User: Here are my target, an acyl carrier protein from Bacillota, and my starting antibody Fv. How do they sit together?

Target: MTTFERVKNIIVDSLSCDADQVTLEANLKEDLDADSLEAVELIMAIEDEFGIEIPDEVSTTISTVQQIVDYIDQNA

Starting design: VH: EVQLQQSGAELVKPGASVKLSCKASGYTFTSYGMHWVKQRPGRGLEWIGRIYPQLDEAKYNLKFKSKATLTVDKPSSTAYMQLSSLTSEDSAVYYCARGGPLPLSGMQYWGQGTTLTVSS VL: QAVVTQESALTTSPGETVTLTCRSSTGAVTIINYANWVQEKPRHLFTGLIGGKGNRVPGVPARFSGSLIGNKAALTITGAQTEDEAIYFCALRYRSVWVFGGGTKLTVL

In silico complex, binder last:
């Protein structure tokens, strides 16, 4: 599975959103309806899946699915 | 030990509003979400919503978004649920339940429930 | 609309192992999107048993365990006791809303 496909599965599970809403361009809060607590929970699930750490200063700048995928591809 | 003490039973008339309280003790109030649940005989349990006190952020079941308003008072470690425009459909037992620090942890510690009766 | 399905009733005996299941009409239960298990005893006494990722709520007896069986959540009581006679609800999250099952009445005879 691609990085995007793995990230999408986690987003669908964590936010309980429709799979077809999860595009690379999707904004976590505006398009996928994540609140601040749900975004933190999602970041933690990403860290667990990929065995990486996402520092707080990076995670606060992440707003789109593309940004998550890019971070993983650059740091995993 | 985690304890949630809910306010006493309410008997109210249709059209009124009521504010139910849930006083928390035994943990850091701002670190955990507080959920509210409705129980009616024959209707099972319905999740109303959750508030995270540190961020003052609430998430609602859409069914209850125009009915319920969740708030907190951090100094008293008390969560509130206001129910507006009451009808007989609002007669139920209402519970507060503390979750974990994250939404997917679910409802772990429950209050004793508050019985609301809406009667003309 | 999500429907969460549980067995309506189960009967067991003291010392036996019993497993309750919980299924969503809309998808599999996963380690991330895990069932919350709650016990209701008479006079509206609710106790959380299993929380996030199948972890036992602190203070809950070790005989209660949560697991995944296929696409379902499971609550297993290993060595059931008479005081375990109760109604057991699961709740699953769907579109940011927790949805409760109808509850399983467990009788311990």
């Amino acid at each position: 599975m691609t990085t995007f496909e793995r990230v999408k599965n986690i987003i669908v599970d964590s936010l309980s959103c429709d799979a077809d809403q999860v595009t690379l361009e999707a904004n976590l809060k505006e398009d996928l309806d994540a609140d601040s607590l749900e975004a933190v929970e999602l970041i933690m699930a990403i860290e667990d899946e990929f065995g990486i750490e996402i520092p707080d200063e990076v995670s606060t700048t992440i707003s789109t699915v593309q940004q998550i995928v890019d971070y993983i591809d650059q740091n995993a | 030990e985690v304890q949630l003490q809910q306010s006493g039973a309410e008997l109210v008339k249709p059209g009124a509003s009521v504010k139910l309280s849930c006083k928390a003790s035994g943990y850091t109030f701002t670190s955990y979400g507080m959920h509210w649940v409705k129980q009616r005989p024959g209707r099972g349990l319905e999740w109303i919503g959750r508030i995270y006190p540190q961020l003052d952020e609430a998430k609602y079941n859409l069914k209850f978004k125009s009915k319920a308003t969740l708030t907190v008072d951090k100094p008293s470690s008390t969560a509130y649920m206001q129910l507006s425009s009451l009808t007989s459909e609002d007669s139920a037992v209402y519970y507060c339940a503390r979750g974990g620090p994250l939404p997917l942890s679910g409802m772990q510690y429950w209050g004793q429930g508050t019985t609301l009766t809406v009667s003309s | 609309q999500a429907v969460v399905t549980q067995e309506s009733a189960l009967t067991t005996s003291p010392g036996e192992t019993v497993t309750l299941t919980c299924r969503s009409s809309t998808g599999a239960v996963t380690i991330i999107n895990y069932a919350n298990w709650v016990q209701e005893k008479p006079r509206h006494l609710f106790t959380g048993l299993i929380g996030g990722k199948g972890n036992r709520v602190p203070g809950v007896p070790a005989r209660f365990s949560g697991s995944l069986i296929g696409n379902k959540a499971a609550l297993t009581i290993t060595g059931a006791q008479t005081e375990d006679e109760a109604i057991y609800f699961c709740a699953l999250r769907y579109r940011s809303v927790w949805v409760f099952g109808g509850g399983t009445k467990l009788t311990v005879l």

Model: The structures and binding effects are all predictions and may be mistaken. Numbering is sequential along each chain.

The Fv covers acidic helices and loops. Heavy-chain R50 pairs with target D35, and K59 with D33 and E38, while Y52 and P103 rest against L37. Light-chain K53 pairs with target D48, R93 with E38 and E41, and R95 with D18.

User: Does heavy-chain P103L+L104S strengthen the hold on the target?

Model: No, predicted binding gets much weaker. In CDR-H3, P103 lies against target L37, E38 and E41, and L104 against E41. The variant cannot be placed reliably; losing proline's rigidity may unsettle the loop.

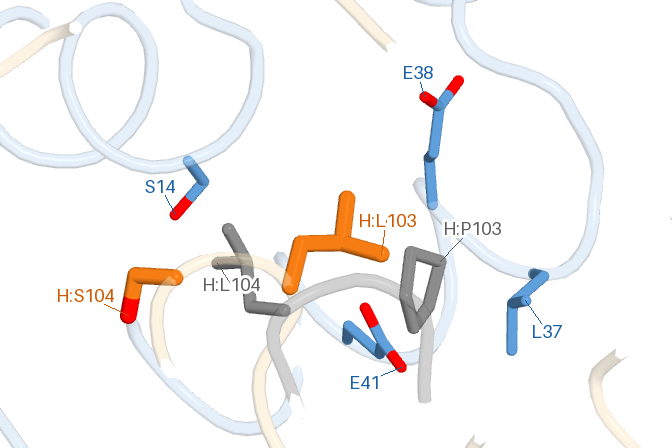
Heavy-chain P103L+L104S near S14, L37, E38 and E41, with old side chains gray, new ones orange and target residues blue. The close-ups each come from a single predicted structure, whose polar contacts are dashed; the discussion ignores those that don't recur across predictions.

User: Does light-chain T30H+K53R+S96D improve or worsen binding?

Model: It worsens predicted binding, leaving the pose uncertain. K53R keeps the charge facing target D48, and T30 only grazes D13. S96D puts an acid near target E38, so repulsion is plausible.

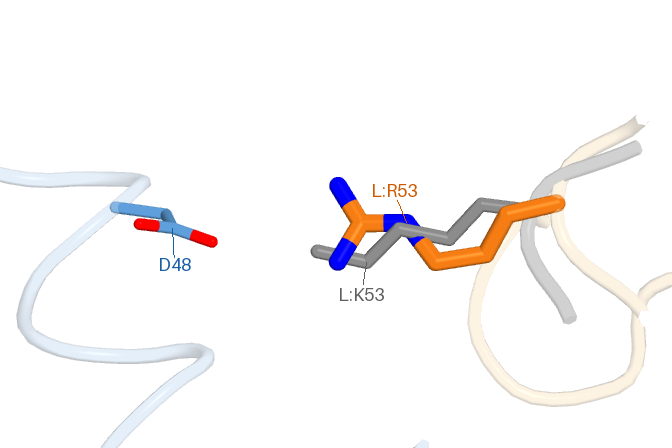
Light-chain K53R near D48, overlaid on the earlier pose.

User: Does heavy-chain P103L with light-chain T30K+I32S make it stick better?

Model: No, predicted binding is far worse, with no dependable pose. The proline goes again, and serine shrinks the CDR-L1 side chain that covers target I10, D13 and S14. Either could be costly.

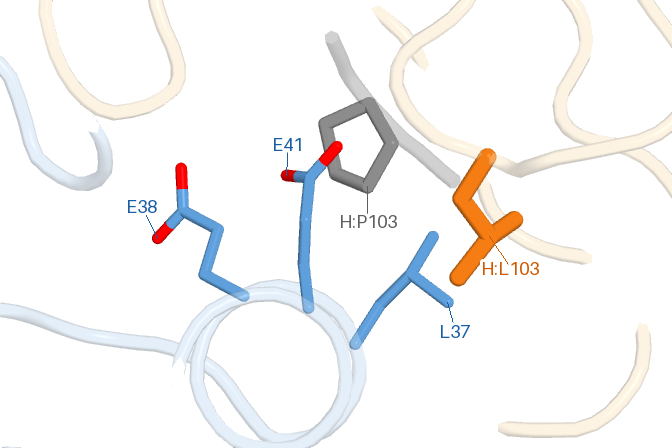
Heavy-chain P103L near L37, E38 and E41, overlaid on the earlier pose.

User: Does heavy-chain L104S alone strengthen the hold?

Model: Yes, it strengthens predicted binding and becomes the incumbent. Serine keeps the backbone hydrogen bond to target E41 and adds another, probably suiting a carboxylate better than leucine does, although light-chain R93 loses its bridge to E38. This points to P103L as the liability in their pairing.

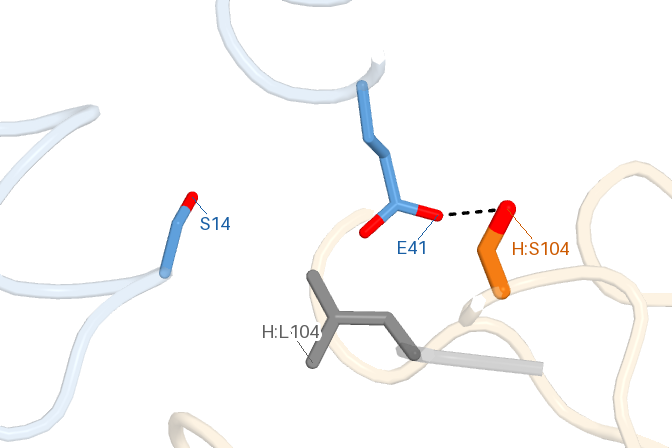
Heavy-chain L104S near S14 and E41.

User: Is light-chain T30K+I32Y+K53R better or worse?

Model: Better, as modelled, and it is carried forward. The larger Y32 reaches target I10 as well as D13. R53, in CDR-L2, keeps the D48 salt bridge and also leans on M44. K30 makes no lasting contact, but nearby N33 gains a hydrogen bond to target D13. The credit cannot be divided.

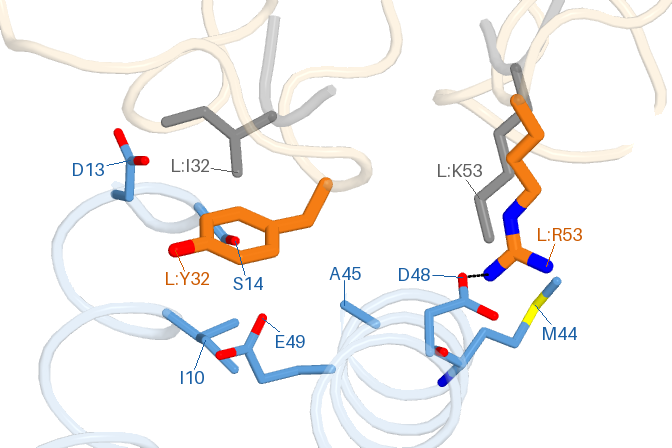
Light-chain I32Y+K53R near I10, D13, M44 and D48.

User: Does heavy-chain G33V+A58T+P101Y make it stick better?

Model: Yes, predicted binding improves greatly, making this the incumbent. Contacts explain little: V33, in CDR-H1, just brushes target L37, while T58 and Y101 have no steady partner. Heavy-chain E57 regains contacts with target S36, so the loops may be settling differently.

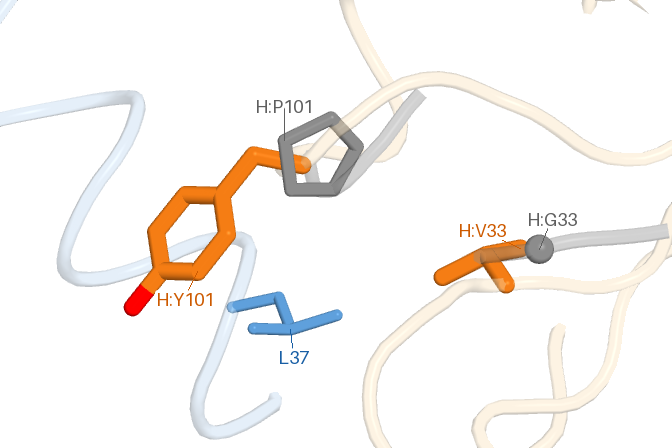
Heavy-chain P101Y+G33V near L37.

User: Does heavy-chain E57Y with light-chain R95E strengthen the hold?

Model: No, predicted binding falls sharply and the pose is unresolved. E57, in CDR-H2, hydrogen-bonds to target S36 despite the like charge of nearby D35. R95, in CDR-L3, binds the backbone of target D13 and C17 and pairs with D18, which glutamate would probably repel.

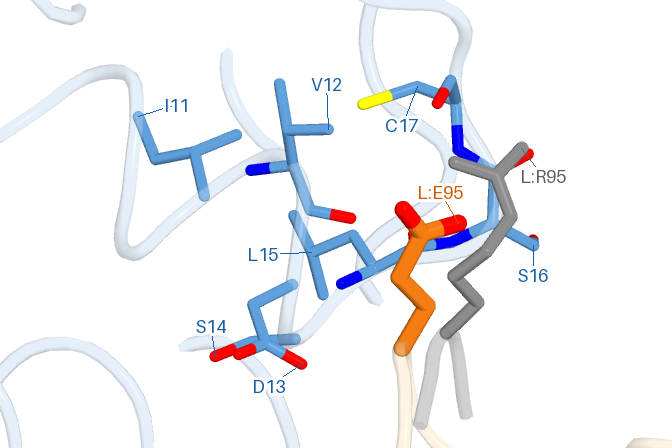
Light-chain R95E near I11 through C17, overlaid on the earlier pose.

User: Does light-chain K30I+N33H+S96T help or hurt?

Model: It hurts predicted binding. H33 loses asparagine's hydrogen bond to target D13, which I30 only skims. T96 trades serine's bonds to target S14 and E38 for one to S16 and contact with L15, apparently a poor exchange.

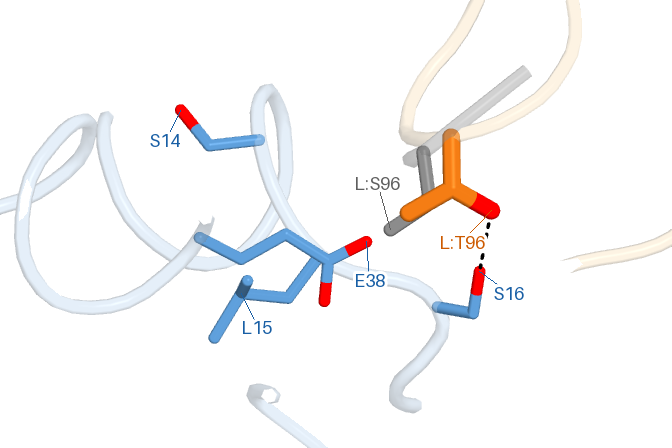
Light-chain S96T near S14, L15, S16 and E38.

User: Does heavy-chain S104K make it stick better?

Model: No, predicted binding is much worse. Lysine keeps the backbone bond to target E41 but loses serine's additional bond and forms no salt bridge. It also reaches target M44, which light-chain R53 stops touching. A long side chain may crowd this spot, even with a complementary charge.

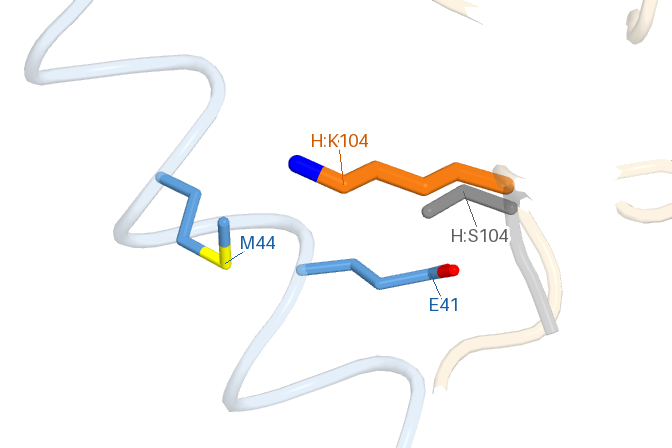
Heavy-chain S104K near E41 and M44.

User: Does light-chain R53E+R95L strengthen the hold?

Model: No, computed binding weakens greatly, with no trustworthy placement. Both mutations remove salt-bridge partners, for target D48 and D18 respectively, and E53 would face D48 with the same charge.

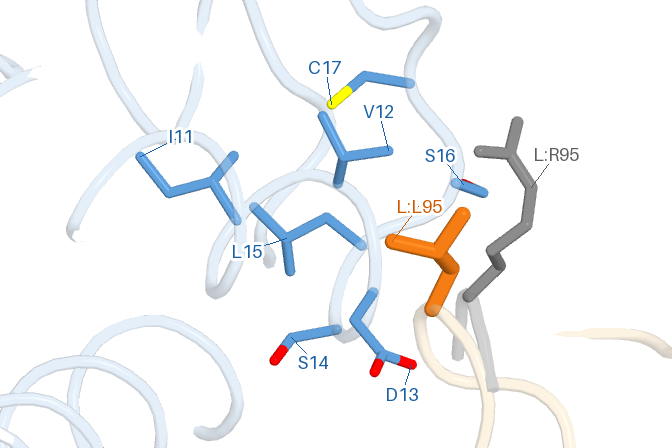
Light-chain R95L near I11 through C17, overlaid on the earlier pose.

User: Does light-chain Y34F+S96K improve or worsen binding?

Model: It greatly worsens predicted binding, which the contacts do not explain. K96 gains salt bridges to target D33 and E38, while F34 loses its hydroxyl and a faint touch on A45. Heavy-chain K59 already pairs with both acids, so a second lysine might be redundant or cramped.

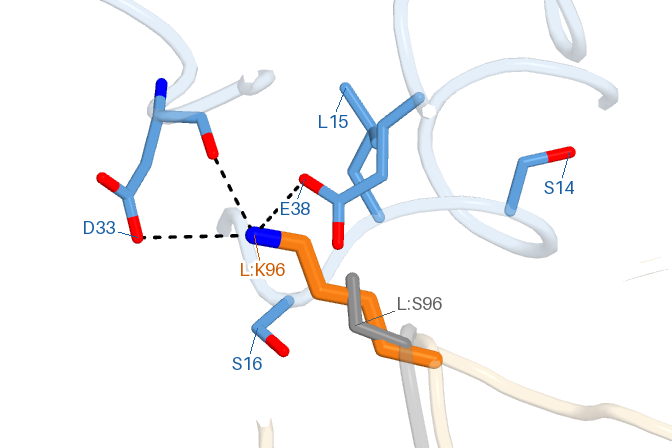
Light-chain S96K near S14, L15, S16, D33 and E38.

User: Does heavy-chain K59H with light-chain N33M+R95I make it stick better?

Model: No, predicted binding is far worse and the arrangement is unclear. The mutations replace the partners of target D33 and E38, D13, and D18, respectively. Mostly neutral histidine and two hydrophobic side chains are probably poor substitutes against these acids.

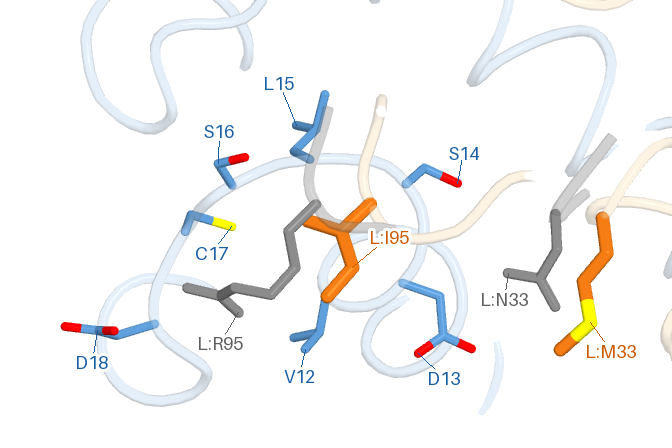
Light-chain R95I+N33M near V12 through D18.

User: Does heavy-chain K59Y with light-chain S96L strengthen the hold?

Model: No, predicted binding gets much weaker. Y59, in CDR-H2, gives up the salt bridges to target D33 and E38. L96 rests against target S14, L15 and E38 but loses serine's hydrogen bonds. Nonpolar contact seems not to repay the lost polar pairing.

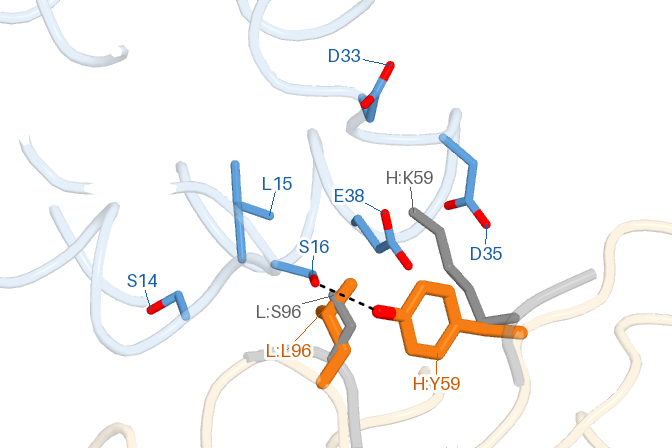
Light-chain S96L and heavy-chain K59Y near S14, L15, S16, D33, D35 and E38.

User: Is heavy-chain G99S with light-chain V97A better or worse?

Model: Better, by prediction, so it becomes the incumbent. Neither CDR3 position touches the target steadily, before or after, suggesting an indirect effect. Heavy-chain V33, R50 and Y101 now close around target L37, while P103 leaves it and L102 leaves E41 and M44.

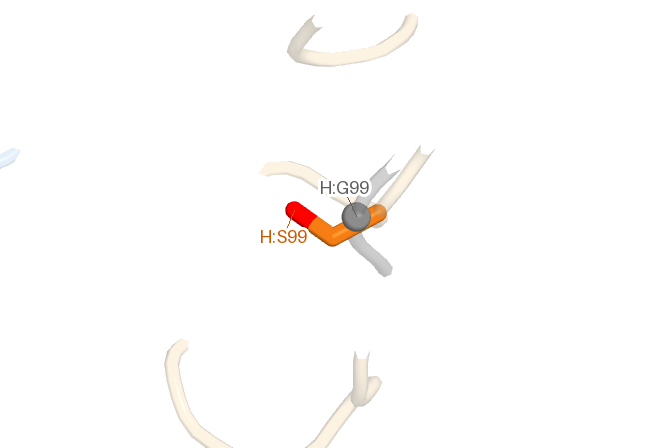
Heavy-chain G99S, with no target residue close enough to draw.

User: Does heavy-chain Y52P with light-chain R93K+R95F make it stick better?

Model: No, predicted binding is much worse, without a reliable pose. Proline removes a ring that covers target L37, and lysine may not span E38 and E41 as R93 does. Phenylalanine cannot supply R95's side-chain hydrogen bonds, now directed at the backbone of target V12, S16 and C17.

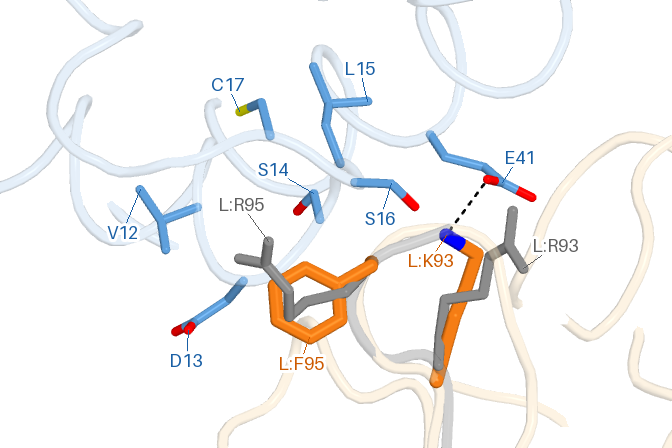
Light-chain R95F+R93K near V12 through C17 and E41.

User: Does light-chain Y32T+Y34V+R95W strengthen the hold?

Model: No, modelled binding drops steeply and the fit is uncertain. Smaller residues replace Y32, which covers target I10, D13 and A45, and Y34, which now hydrogen-bonds to the backbone of E41 and A45. Tryptophan is unlikely to reproduce R95's several bonds.

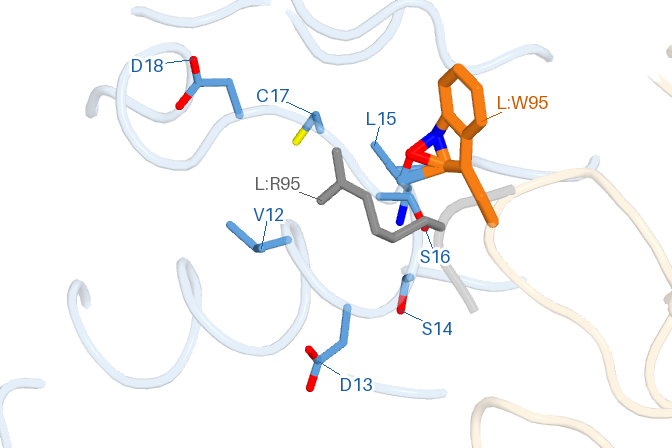
Light-chain R95W near V12 through D18.

User: Does heavy-chain E57Q with light-chain I31H+R95L help or hurt?

Model: It hurts predicted binding badly, with no settled pose. Q57 removes a like charge beside target D35, and H31 replaces an isoleucine lying against D48. Losing R95's hydrogen bonds may outweigh any relief, though the mutations are not separated.

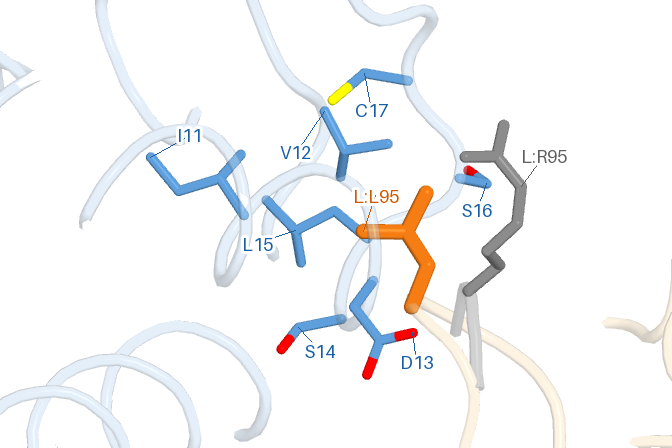
Light-chain R95L near I11 through C17, overlaid on the earlier pose.

User: Which design is best overall?

Model: The incumbent, with heavy-chain G33V+A58T+G99S+P101Y+L104S and light-chain T30K+I32Y+K53R+V97A. It is predicted to bind far better than the start, with a confidently modelled interface.

Final design: VH: EVQLQQSGAELVKPGASVKLSCKASGYTFTSYVMHWVKQRPGRGLEWIGRIYPQLDETKYNLKFKSKATLTVDKPSSTAYMQLSSLTSEDSAVYYCARSGYLPSSGMQYWGQGTTLTVSS VL: QAVVTQESALTTSPGETVTLTCRSSTGAVKIYNYANWVQEKPRHLFTGLIGGRGNRVPGVPARFSGSLIGNKAALTITGAQTEDEAIYFCALRYRSAWVFGGGTKLTVL

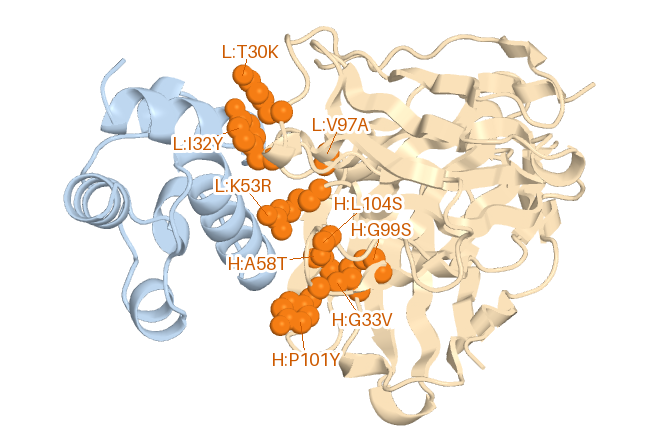
The whole final complex, target pale blue and binder pale orange, with side chains that differ from the start as orange spheres.

User: What does this target want from a binder?

Model: The predictions favor well-placed positive charges: heavy-chain R50 for target D35 and K59 for D33 and E38, and light-chain R53 for D48 and R93 for E38 and E41. Light-chain R95 binds the target backbone between V12 and C17; every variant replacing it fares far worse, though each carries other mutations.

They also favor nonpolar cover for target L37 from heavy-chain V33, Y52 and Y101, proline at heavy-chain 103, and tyrosines at light-chain 32 and 34 along the helices. Small polar residues suit heavy-chain 104 and light-chain 33 and 96, with serine at 104 supported by single mutations.

They disfavor acids facing the target's acids in place of light-chain R53, R95 or S96, hydrophobic substitutes for hydrogen-bonding residues, and long side chains at either serine site, even positively charged ones.